Computed mutations of an 86-residue minibinder against cytochrome c from Kordiimonadales

The target is a cytochrome c from Kordiimonadales, a member of a family of heme proteins that carry electrons. The sequence modelled here may be a single domain of the full protein.

Target sequence: MKAEKKNSILKYTAALGAVSASLYLLSYYEAQTLPDMTLHPQNPDLVQRGQVLYSQYCAGCHGDNLEGQPGWQEKKALERRRAPPLDATGKAWRHSDKSLFIMTKFGVHALEGMGTLNSDMPAFEDTLKDEEIVAVLSYVESTWPKGDTDERENTSGPE

The binder is a minibinder of three helices, and the design from which the work starts is the first incumbent, the design against which each new mutant is compared.

Starting binder sequence: MSASERFREIAEIAERYQDDPAVAEELKEVFERYKRAYRQPLLMQAVDDPDFDPEFLERFFEIKEREFDELFEQARRIERRAERRR

Structure prediction before any mutation:
Amino acid sequence: MKAEKKNSILKYTAALGAVSASLYLLSYYEAQTLPDMTLHPQNPDLVQRGQVLYSQYCAGCHGDNLEGQPGWQEKKALERRRAPPLDATGKAWRHSDKSLFIMTKFGVHALEGMGTLNSDMPAFEDTLKDEEIVAVLSYVESTWPKGDTDERENTSGPE
Amino acid sequence: MSASERFREIAEIAERYQDDPAVAEELKEVFERYKRAYRQPLLMQAVDDPDFDPEFLERFFEIKEREFDELFEQARRIERRAERRR
């Protein structure tokens, strides 16, 4: 009876150790995969969540109505750049989903290195989960006019 | 060793010593820091955006490679301390 209880305890201890060991290797393997960076501006639940997150984390600089800061187009040497609009009057809609995701997650500062950064745009890597970044950007994209040109070379859209 | 191979080795070291209270928290911290540093260049390599300056990307990868080396050597130092106690 005592030997059977000791064997059962050792078995459970070994199983717990094996599970813990698998978590580090699982985390390693998961880190090898790219997240889904695709935006879903037509998913209403995601867009609603993105709007809440935008108000909490983005609107302070980019405006409650995505209008950006006054003078954002002014190019002055050594001045910090003002937050651009995120609506169709800005330039964010020209970037791919992946580029928008990367700039939000790591910040323009983190991506441009040491030499040219004049931006206060923070990295959201530690503030927002990947799914939340997708939600915020899906909300932002949902405010852009739908560009349904159907290959007619109509470029008056949300350029 | 590539950045991915060093990352795997750190994971294996952390796994090996996870039940050793003297080192387990240090190895977990090194693993998490490596994972964080590893994800940035991985994601940037997937972006095909002509707006990114290639000279900046080269400098970024050089800085990250030094960070990978530092963290890997830190994991190896912790491993050596743990081995000496056994």

The site on the target combines a helix around Tyr24 to Gln32, the loop that follows it (Thr33 to Met37), a second helix around Lys98 to Phe106, and a loop around Leu111 to Met114. Much of this surface is greasy or aromatic, with Tyr24, Tyr28, Leu34, Ile102, Phe106 and Leu111 prominent, while Gln32, Lys98, Ser99, Lys105 and Glu125 add polar and charged points. In the starting model, binder helix 1 lies along the tyrosines, helix 2 crosses the centre of the site, and the following loop and the start of helix 3 reach the Leu111 region. Every structure and every verdict on binding below comes from computation; nothing has been measured in a laboratory.

The first mutant carries Asp19Gly, in the binder loop between helices 1 and 2, and its predicted binding is reduced. Asp19 has no lasting contact with the target, and with glycine the model no longer gives a placement it can trust. The contacts do not explain this, though glycine's extra flexibility may loosen the loop. The incumbent stays.

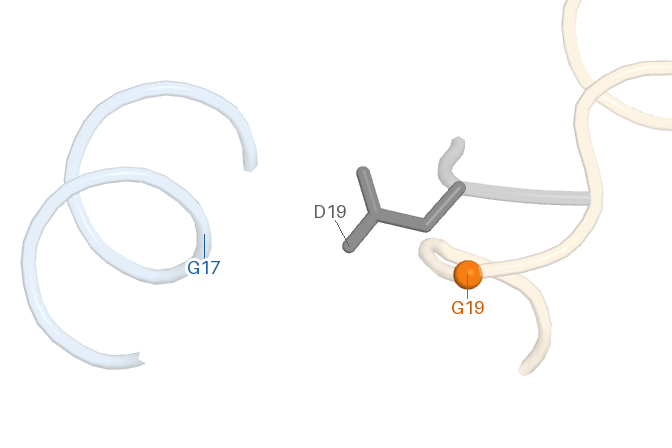
Asp19Gly laid onto the incumbent's pose, with the old residue gray, the new one orange and target residue Gly17 blue. These views use one predicted model apiece and draw its polar contacts as dashes; the description keeps to bonds found in a majority of the models.

Phe56Asn, at the start of binder helix 3, gives a mutant that is far inferior by the score. Phe56 rests against target residues Leu111, Glu112 and Gly113, and with asparagine no reliable pose remains. A polar side chain is probably a poor replacement for an aromatic one beside Leu111. The incumbent is kept.

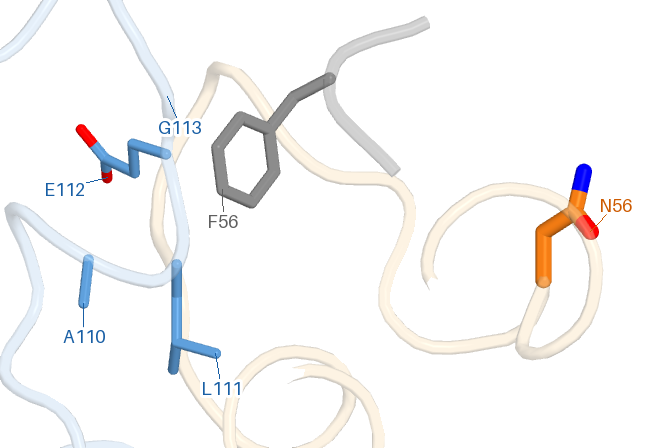
Phe56Asn laid onto the incumbent's pose, with target residues Ala110, Leu111, Glu112 and Gly113.

The next mutant combines Gln18Glu in the first loop with Leu42Arg, Leu43Met and Ala46Glu on helix 2, and it is a better predicted binder. Leu42 covers target residues Gln32 and Leu34, whereas Arg42 hydrogen-bonds to the backbone of Gln32. Met43 keeps most of Leu43's greasy contacts, including Ile102 and Phe106, but not Leu34. Glu46 meets Leu34 and Met37 and forms a salt bridge with Lys98, where Ala46 has only slight contact. Position 18 has little contact in either form. The new charge opposite Lys98 may help, but the four mutations are not separated, so none earns the credit alone. This mutant becomes the incumbent.

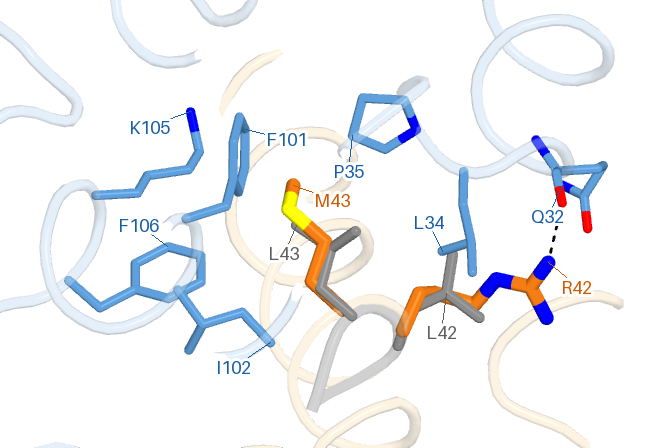
Leu43Met and Leu42Arg, with target residues Gln32, Leu34, Pro35, Phe101, Ile102, Lys105 and Phe106.

Met44Ser, on helix 2, has a strongly negative predicted effect. Met44 sits against target residue Leu111, and the serine version yields no dependable pose. Serine is small and polar, so it probably leaves this greasy contact unfilled. The incumbent does not change.

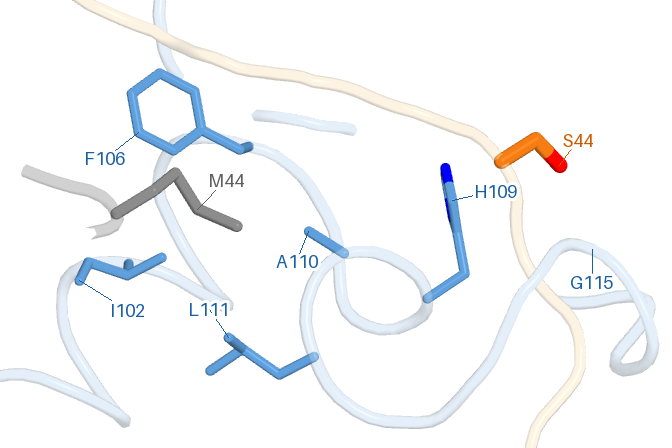
Met44Ser laid onto the incumbent's pose, with target residues Ile102, Phe106, His109, Ala110, Leu111 and Gly115.

With Glu62Arg, on helix 3, predicted binding is greatly reduced. Glu62 makes no steady contact with the target, yet the model loses its confident placement when the charge is reversed. Nothing at the interface accounts for the size of this loss; a disturbance within the binder is possible but not shown. The incumbent stands.

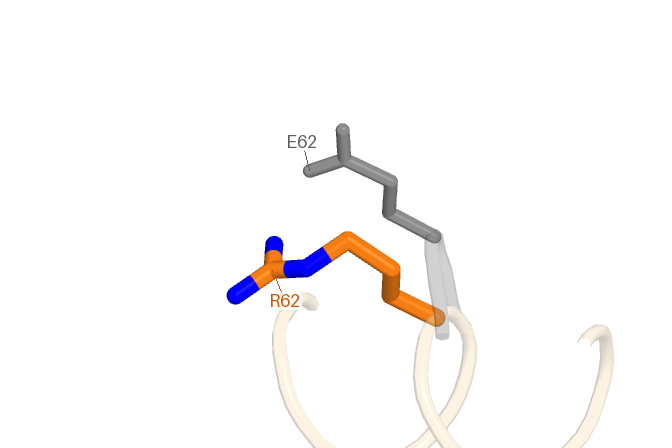
Glu62Arg, with no target residue close enough to be drawn.

Asp51Arg, in the loop after helix 2, makes a poorer predicted binder. Asp51 has no steady contact here, while Arg51 lies against target residues Arg94 and His95 and hydrogen-bonds to the backbone of Arg94. Elsewhere, binder residue Asp48 loses its hydrogen bond to Ser96. More contact does not bring a better result, perhaps because the new positive charge sits beside the target's own arginine. The incumbent is retained.

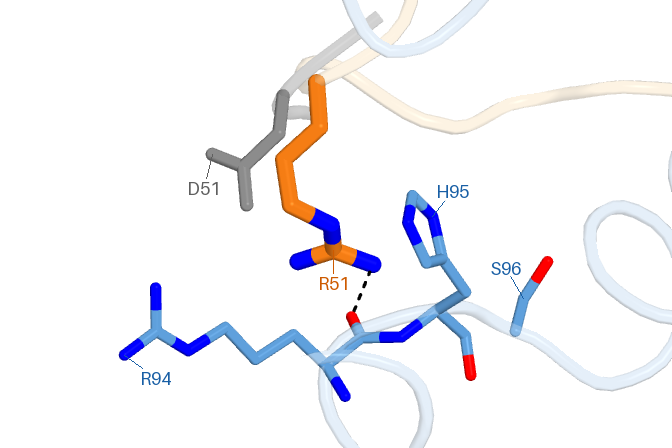
Asp51Arg, with target residues Arg94, His95 and Ser96.

Arg39Lys, on helix 2, leaves predicted binding about unchanged. Arg39 forms a salt bridge with target residue Asp130 but also lies near the like-charged Lys105; Lys39 has only a light touch on Phe106. Losing an attraction and a repulsion together may roughly balance out. The arginine version remains the incumbent.

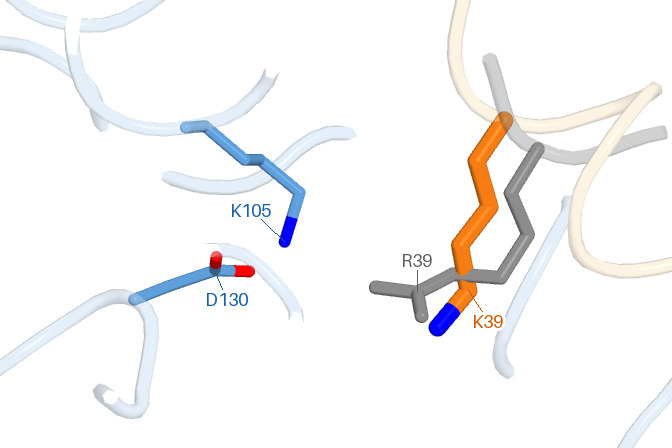
Arg39Lys, with target residues Lys105 and Asp130.

For Gln40Leu, also on helix 2, the predicted effect is positive. Both side chains lie against target residue Phe106, but leucine is greasy where glutamine is polar, which probably suits an aromatic neighbour better. Around it, Arg39 now reaches Phe106, Met43 regains Leu34 and Met44 adds Ile102, although the salt bridge from Glu46 to Lys98 is lost. This mutant is the new incumbent.

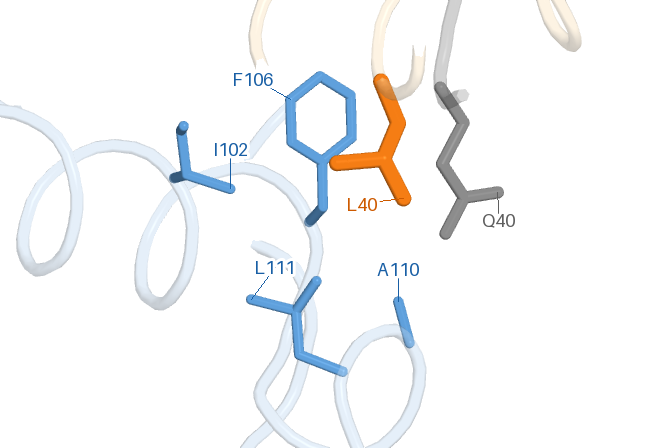
Gln40Leu, with target residues Ile102, Phe106, Ala110 and Leu111.

Met44Phe is far inferior to the incumbent by the score. Met44 now touches both Ile102 and Leu111 of the target, and with phenylalanine the model finds no pose it can support. Since serine fails here too, greasiness alone seems insufficient; the bulkier, stiffer ring may not fit where the flexible methionine does. The incumbent is unchanged.

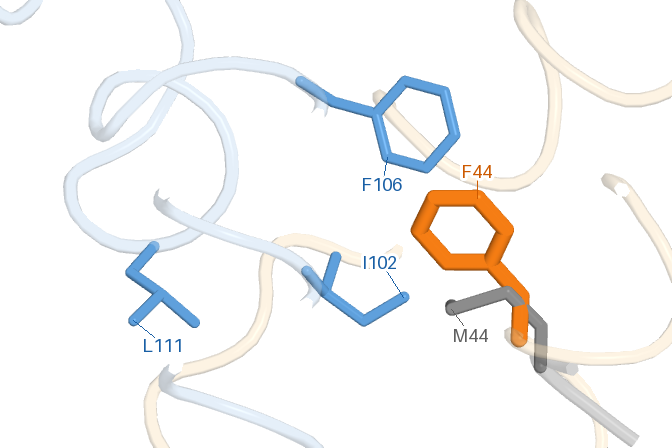
Met44Phe laid beside the incumbent's side chain, with target residues Ile102, Phe106 and Leu111.

A mutant joining Arg8Lys on helix 1 with Leu40Ala, Arg42Leu and Met43Leu on helix 2 is a much poorer predicted binder. Its whole pose shifts. Lys8 leaves Tyr28 for a glancing contact with Tyr24, and Ala40 still meets Phe106 but with a smaller side chain. Leu42 touches Gln32 without Arg42's hydrogen bond to that residue's backbone, and Leu43 gives up Phe101 and Ile102 while gaining Met37. Farther away, the salt bridge from binder Arg36 to target Glu125 also disappears. Less greasy cover over Phe106 may contribute, but the four mutations cannot be told apart here. The incumbent holds.

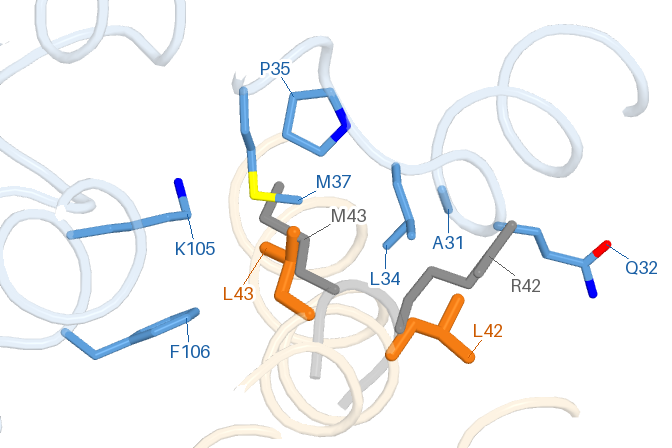
Met43Leu and Arg42Leu, with target residues Ala31, Gln32, Leu34, Pro35, Met37, Lys105 and Phe106.

Phe56Val, on helix 3, is about equal to the incumbent by the score. Phe56 touches target residues Leu111, Gly113 and Met114, while Val56 keeps only Met114. Valine is smaller but still greasy, which may be why it is tolerated where asparagine is not. The phenylalanine stays in the incumbent.

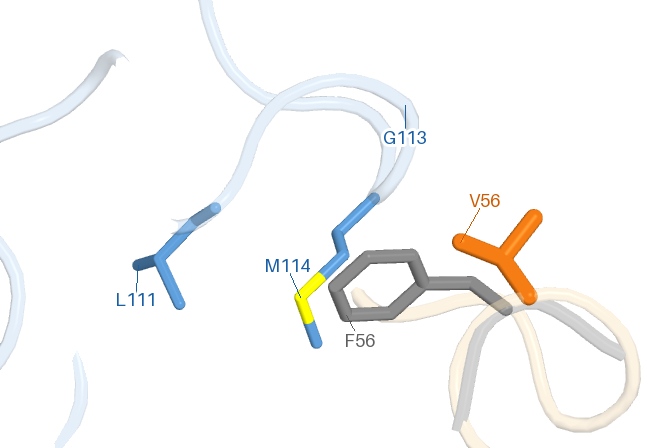
Phe56Val, with target residues Leu111, Gly113 and Met114.

Arg8Lys, now on its own on helix 1, improves predicted binding. Both side chains lie against target residue Tyr28, and Lys8 adds a hydrogen bond to Tyr29; in the loop, Asp51 gains one to Ser99. The positive charge is kept, so the added hydrogen bonds are the likelier source of the gain. Because this mutation helps alone, the earlier loss in its company more probably comes from the changes at 40, 42 and 43. The lysine version becomes the incumbent.

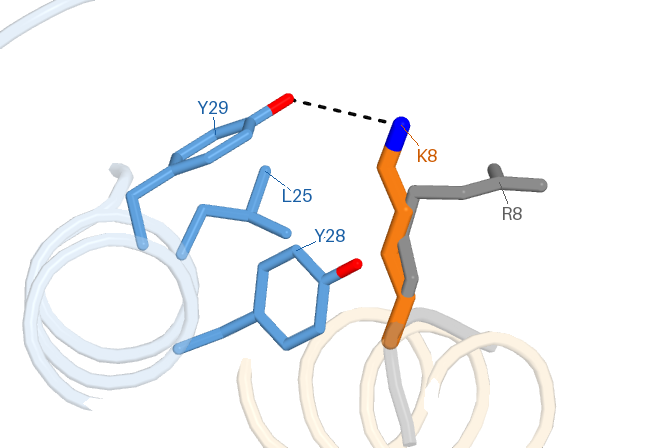
Arg8Lys, with target residues Leu25, Tyr28 and Tyr29.

Arg39Leu, on helix 2, reduces predicted binding by a wide margin. Arg39 lies against target residue Phe106, whereas Leu39 turns up against Ala31. Elsewhere the hydrogen bond from Lys8 to Tyr29 and the salt bridge from Arg36 to Asp126 are gone. Lysine is tolerated at this position and leucine is not, so the loss of positive charge may matter, although the incumbent shows no salt bridge from Arg39. The incumbent stays in place.

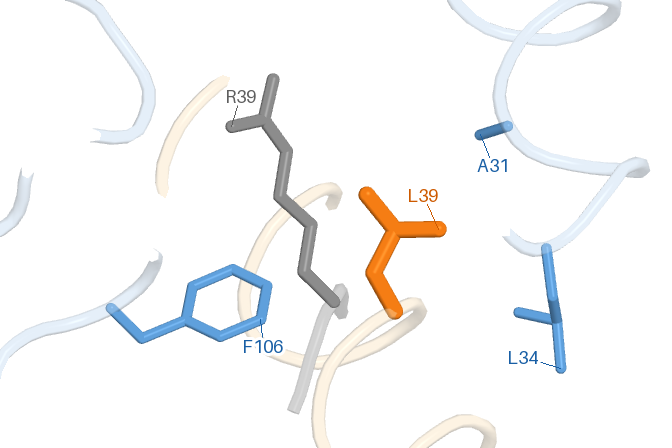
Arg39Leu with the incumbent laid onto the mutant's pose, and target residues Ala31, Leu34 and Phe106.

The mutant with Phe31Met, Arg42Met and Glu46Ala on helix 2 and Asp51Tyr in the loop is inferior by the score. Met31 keeps target residue Tyr24 but loses Ser27, and Met42 lacks Arg42's hydrogen bond to the backbone of Gln32. Ala46 drops the contact with Leu34, though its backbone still hydrogen-bonds to Lys98. Tyr51 rests on Arg94 and His95 in place of Asp51's hydrogen bonds to Ser96 and Ser99. Lost polar pairing is a plausible cause, but the mutations are not separated. The incumbent is kept.

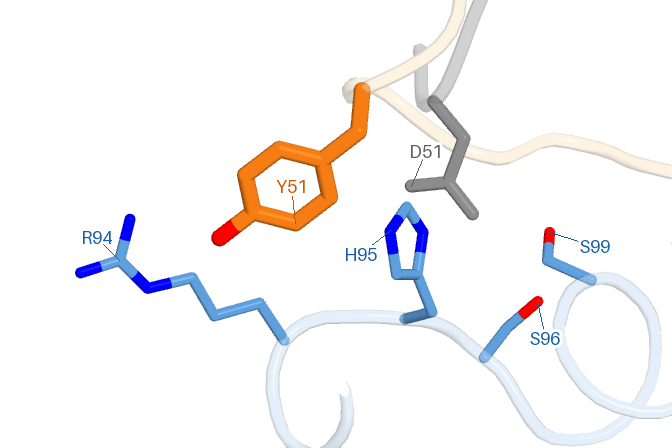
Asp51Tyr, with target residues Arg94, His95, Ser96 and Ser99.

Met43Ser, at the centre of helix 2, has a large negative predicted effect. Met43 touches target residues Pro35, Phe101, Ile102, Lys105 and Phe106, and the serine version has no trustworthy pose. A short polar side chain probably cannot fill such a greasy pocket. The incumbent carries on.

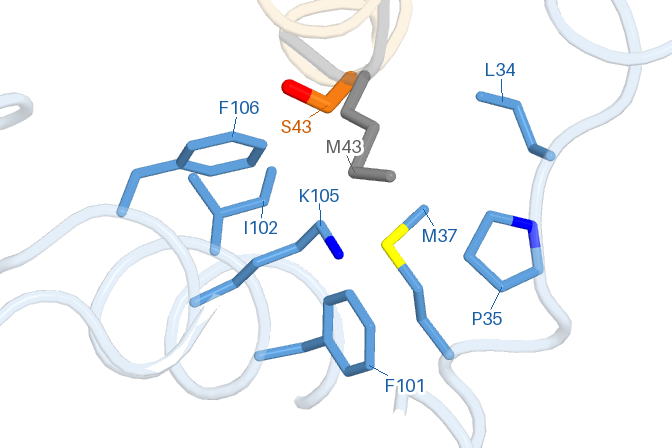
Met43Ser laid onto the incumbent's pose, with target residues Leu34, Pro35, Met37, Phe101, Ile102, Lys105 and Phe106.

Pro41Ala, on helix 2, is superior to the incumbent by the score. Neither residue has a steady contact with the target. Nearby, Arg36 gains a hydrogen bond to the backbone of Phe106 and contacts with Phe106 and Glu125, while giving up its salt bridge with Asp126. Alanine suits a helix and proline usually does not, so the benefit may come through the helix itself. This mutant becomes the incumbent.

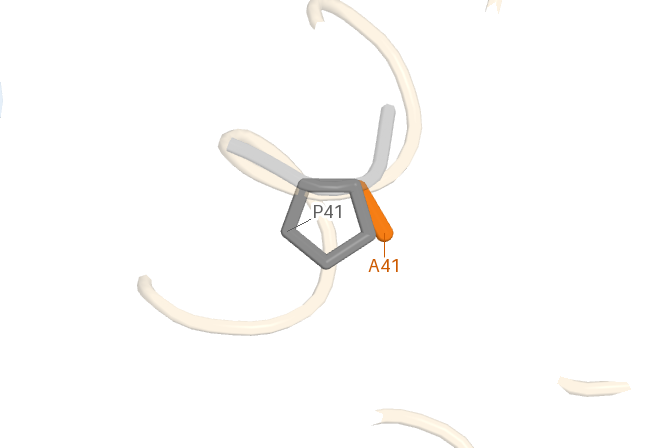
Pro41Ala with the earlier binder laid onto the mutant's pose, and no target residue close enough to be drawn.

Ser4Asp, near the start of helix 1, leaves predicted binding roughly level. Both side chains hydrogen-bond to target residues Tyr28 and Gln32, and Asp4 also lies against Tyr28. With those hydrogen bonds kept, little change is reasonable. The serine version remains the incumbent.

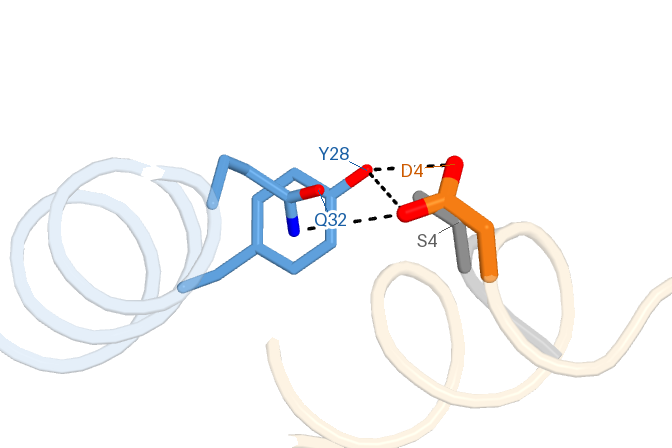
Ser4Asp, with target residues Tyr28 and Gln32.

The best design overall is therefore the Pro41Ala mutant. Relative to the start it carries Arg8Lys, Gln18Glu, Gln40Leu, Pro41Ala, Leu42Arg, Leu43Met and Ala46Glu, and it is a far better predicted binder, with a confidently modelled interface.

Final binder sequence: MSASERFKEIAEIAERYEDDPAVAEELKEVFERYKRAYRLARMMQEVDDPDFDPEFLERFFEIKEREFDELFEQARRIERRAERRR

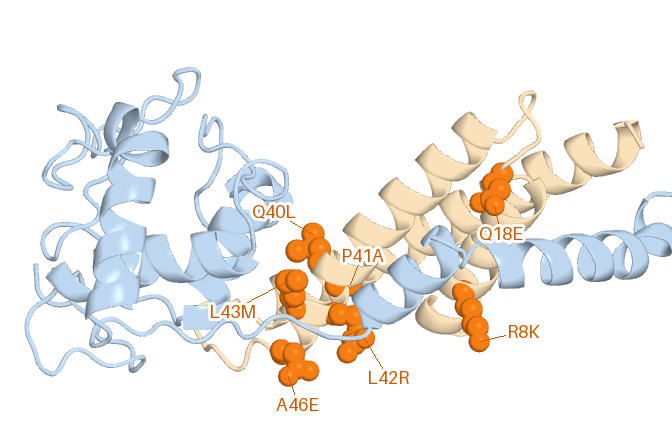
The whole final complex, with the target pale blue, the binder pale orange and the side chains that differ from the start shown as orange spheres.

Taken together, the predictions favor a greasy centre on helix 2, ringed by polar and charged side chains. Position 43 needs a sizeable greasy residue against Pro35, Ile102 and Phe106: methionine serves, leucine appears in the starting design, and serine fails. Position 44 is stricter, favoring methionine against Ile102 and Leu111 over both serine and phenylalanine. Leucine is preferred to glutamine at 40, facing Phe106. At 56, phenylalanine and valine score alike near the Leu111 loop, while asparagine does badly.

Around that centre, the predictions favor lysine at 8 beside Tyr28 and Tyr29, a positive charge at 39, and a small hydrogen-bonding side chain at 4, either serine or aspartate, for Tyr28 and Gln32. Arginine at 42 and glutamate at 46 agree with every result, but they were only changed in company, so their own share is unknown. Aspartate at 51 looks preferable to arginine near Arg94; tyrosine there was tried only within a group.

Some positions matter without touching the target. The predictions favor alanine over proline at 41, and advise against glycine at 19 and arginine at 62. What to avoid, then, is polar substitution in the greasy centre, added positive charge beside Arg94, and the assumption that a residue without contacts is free to change.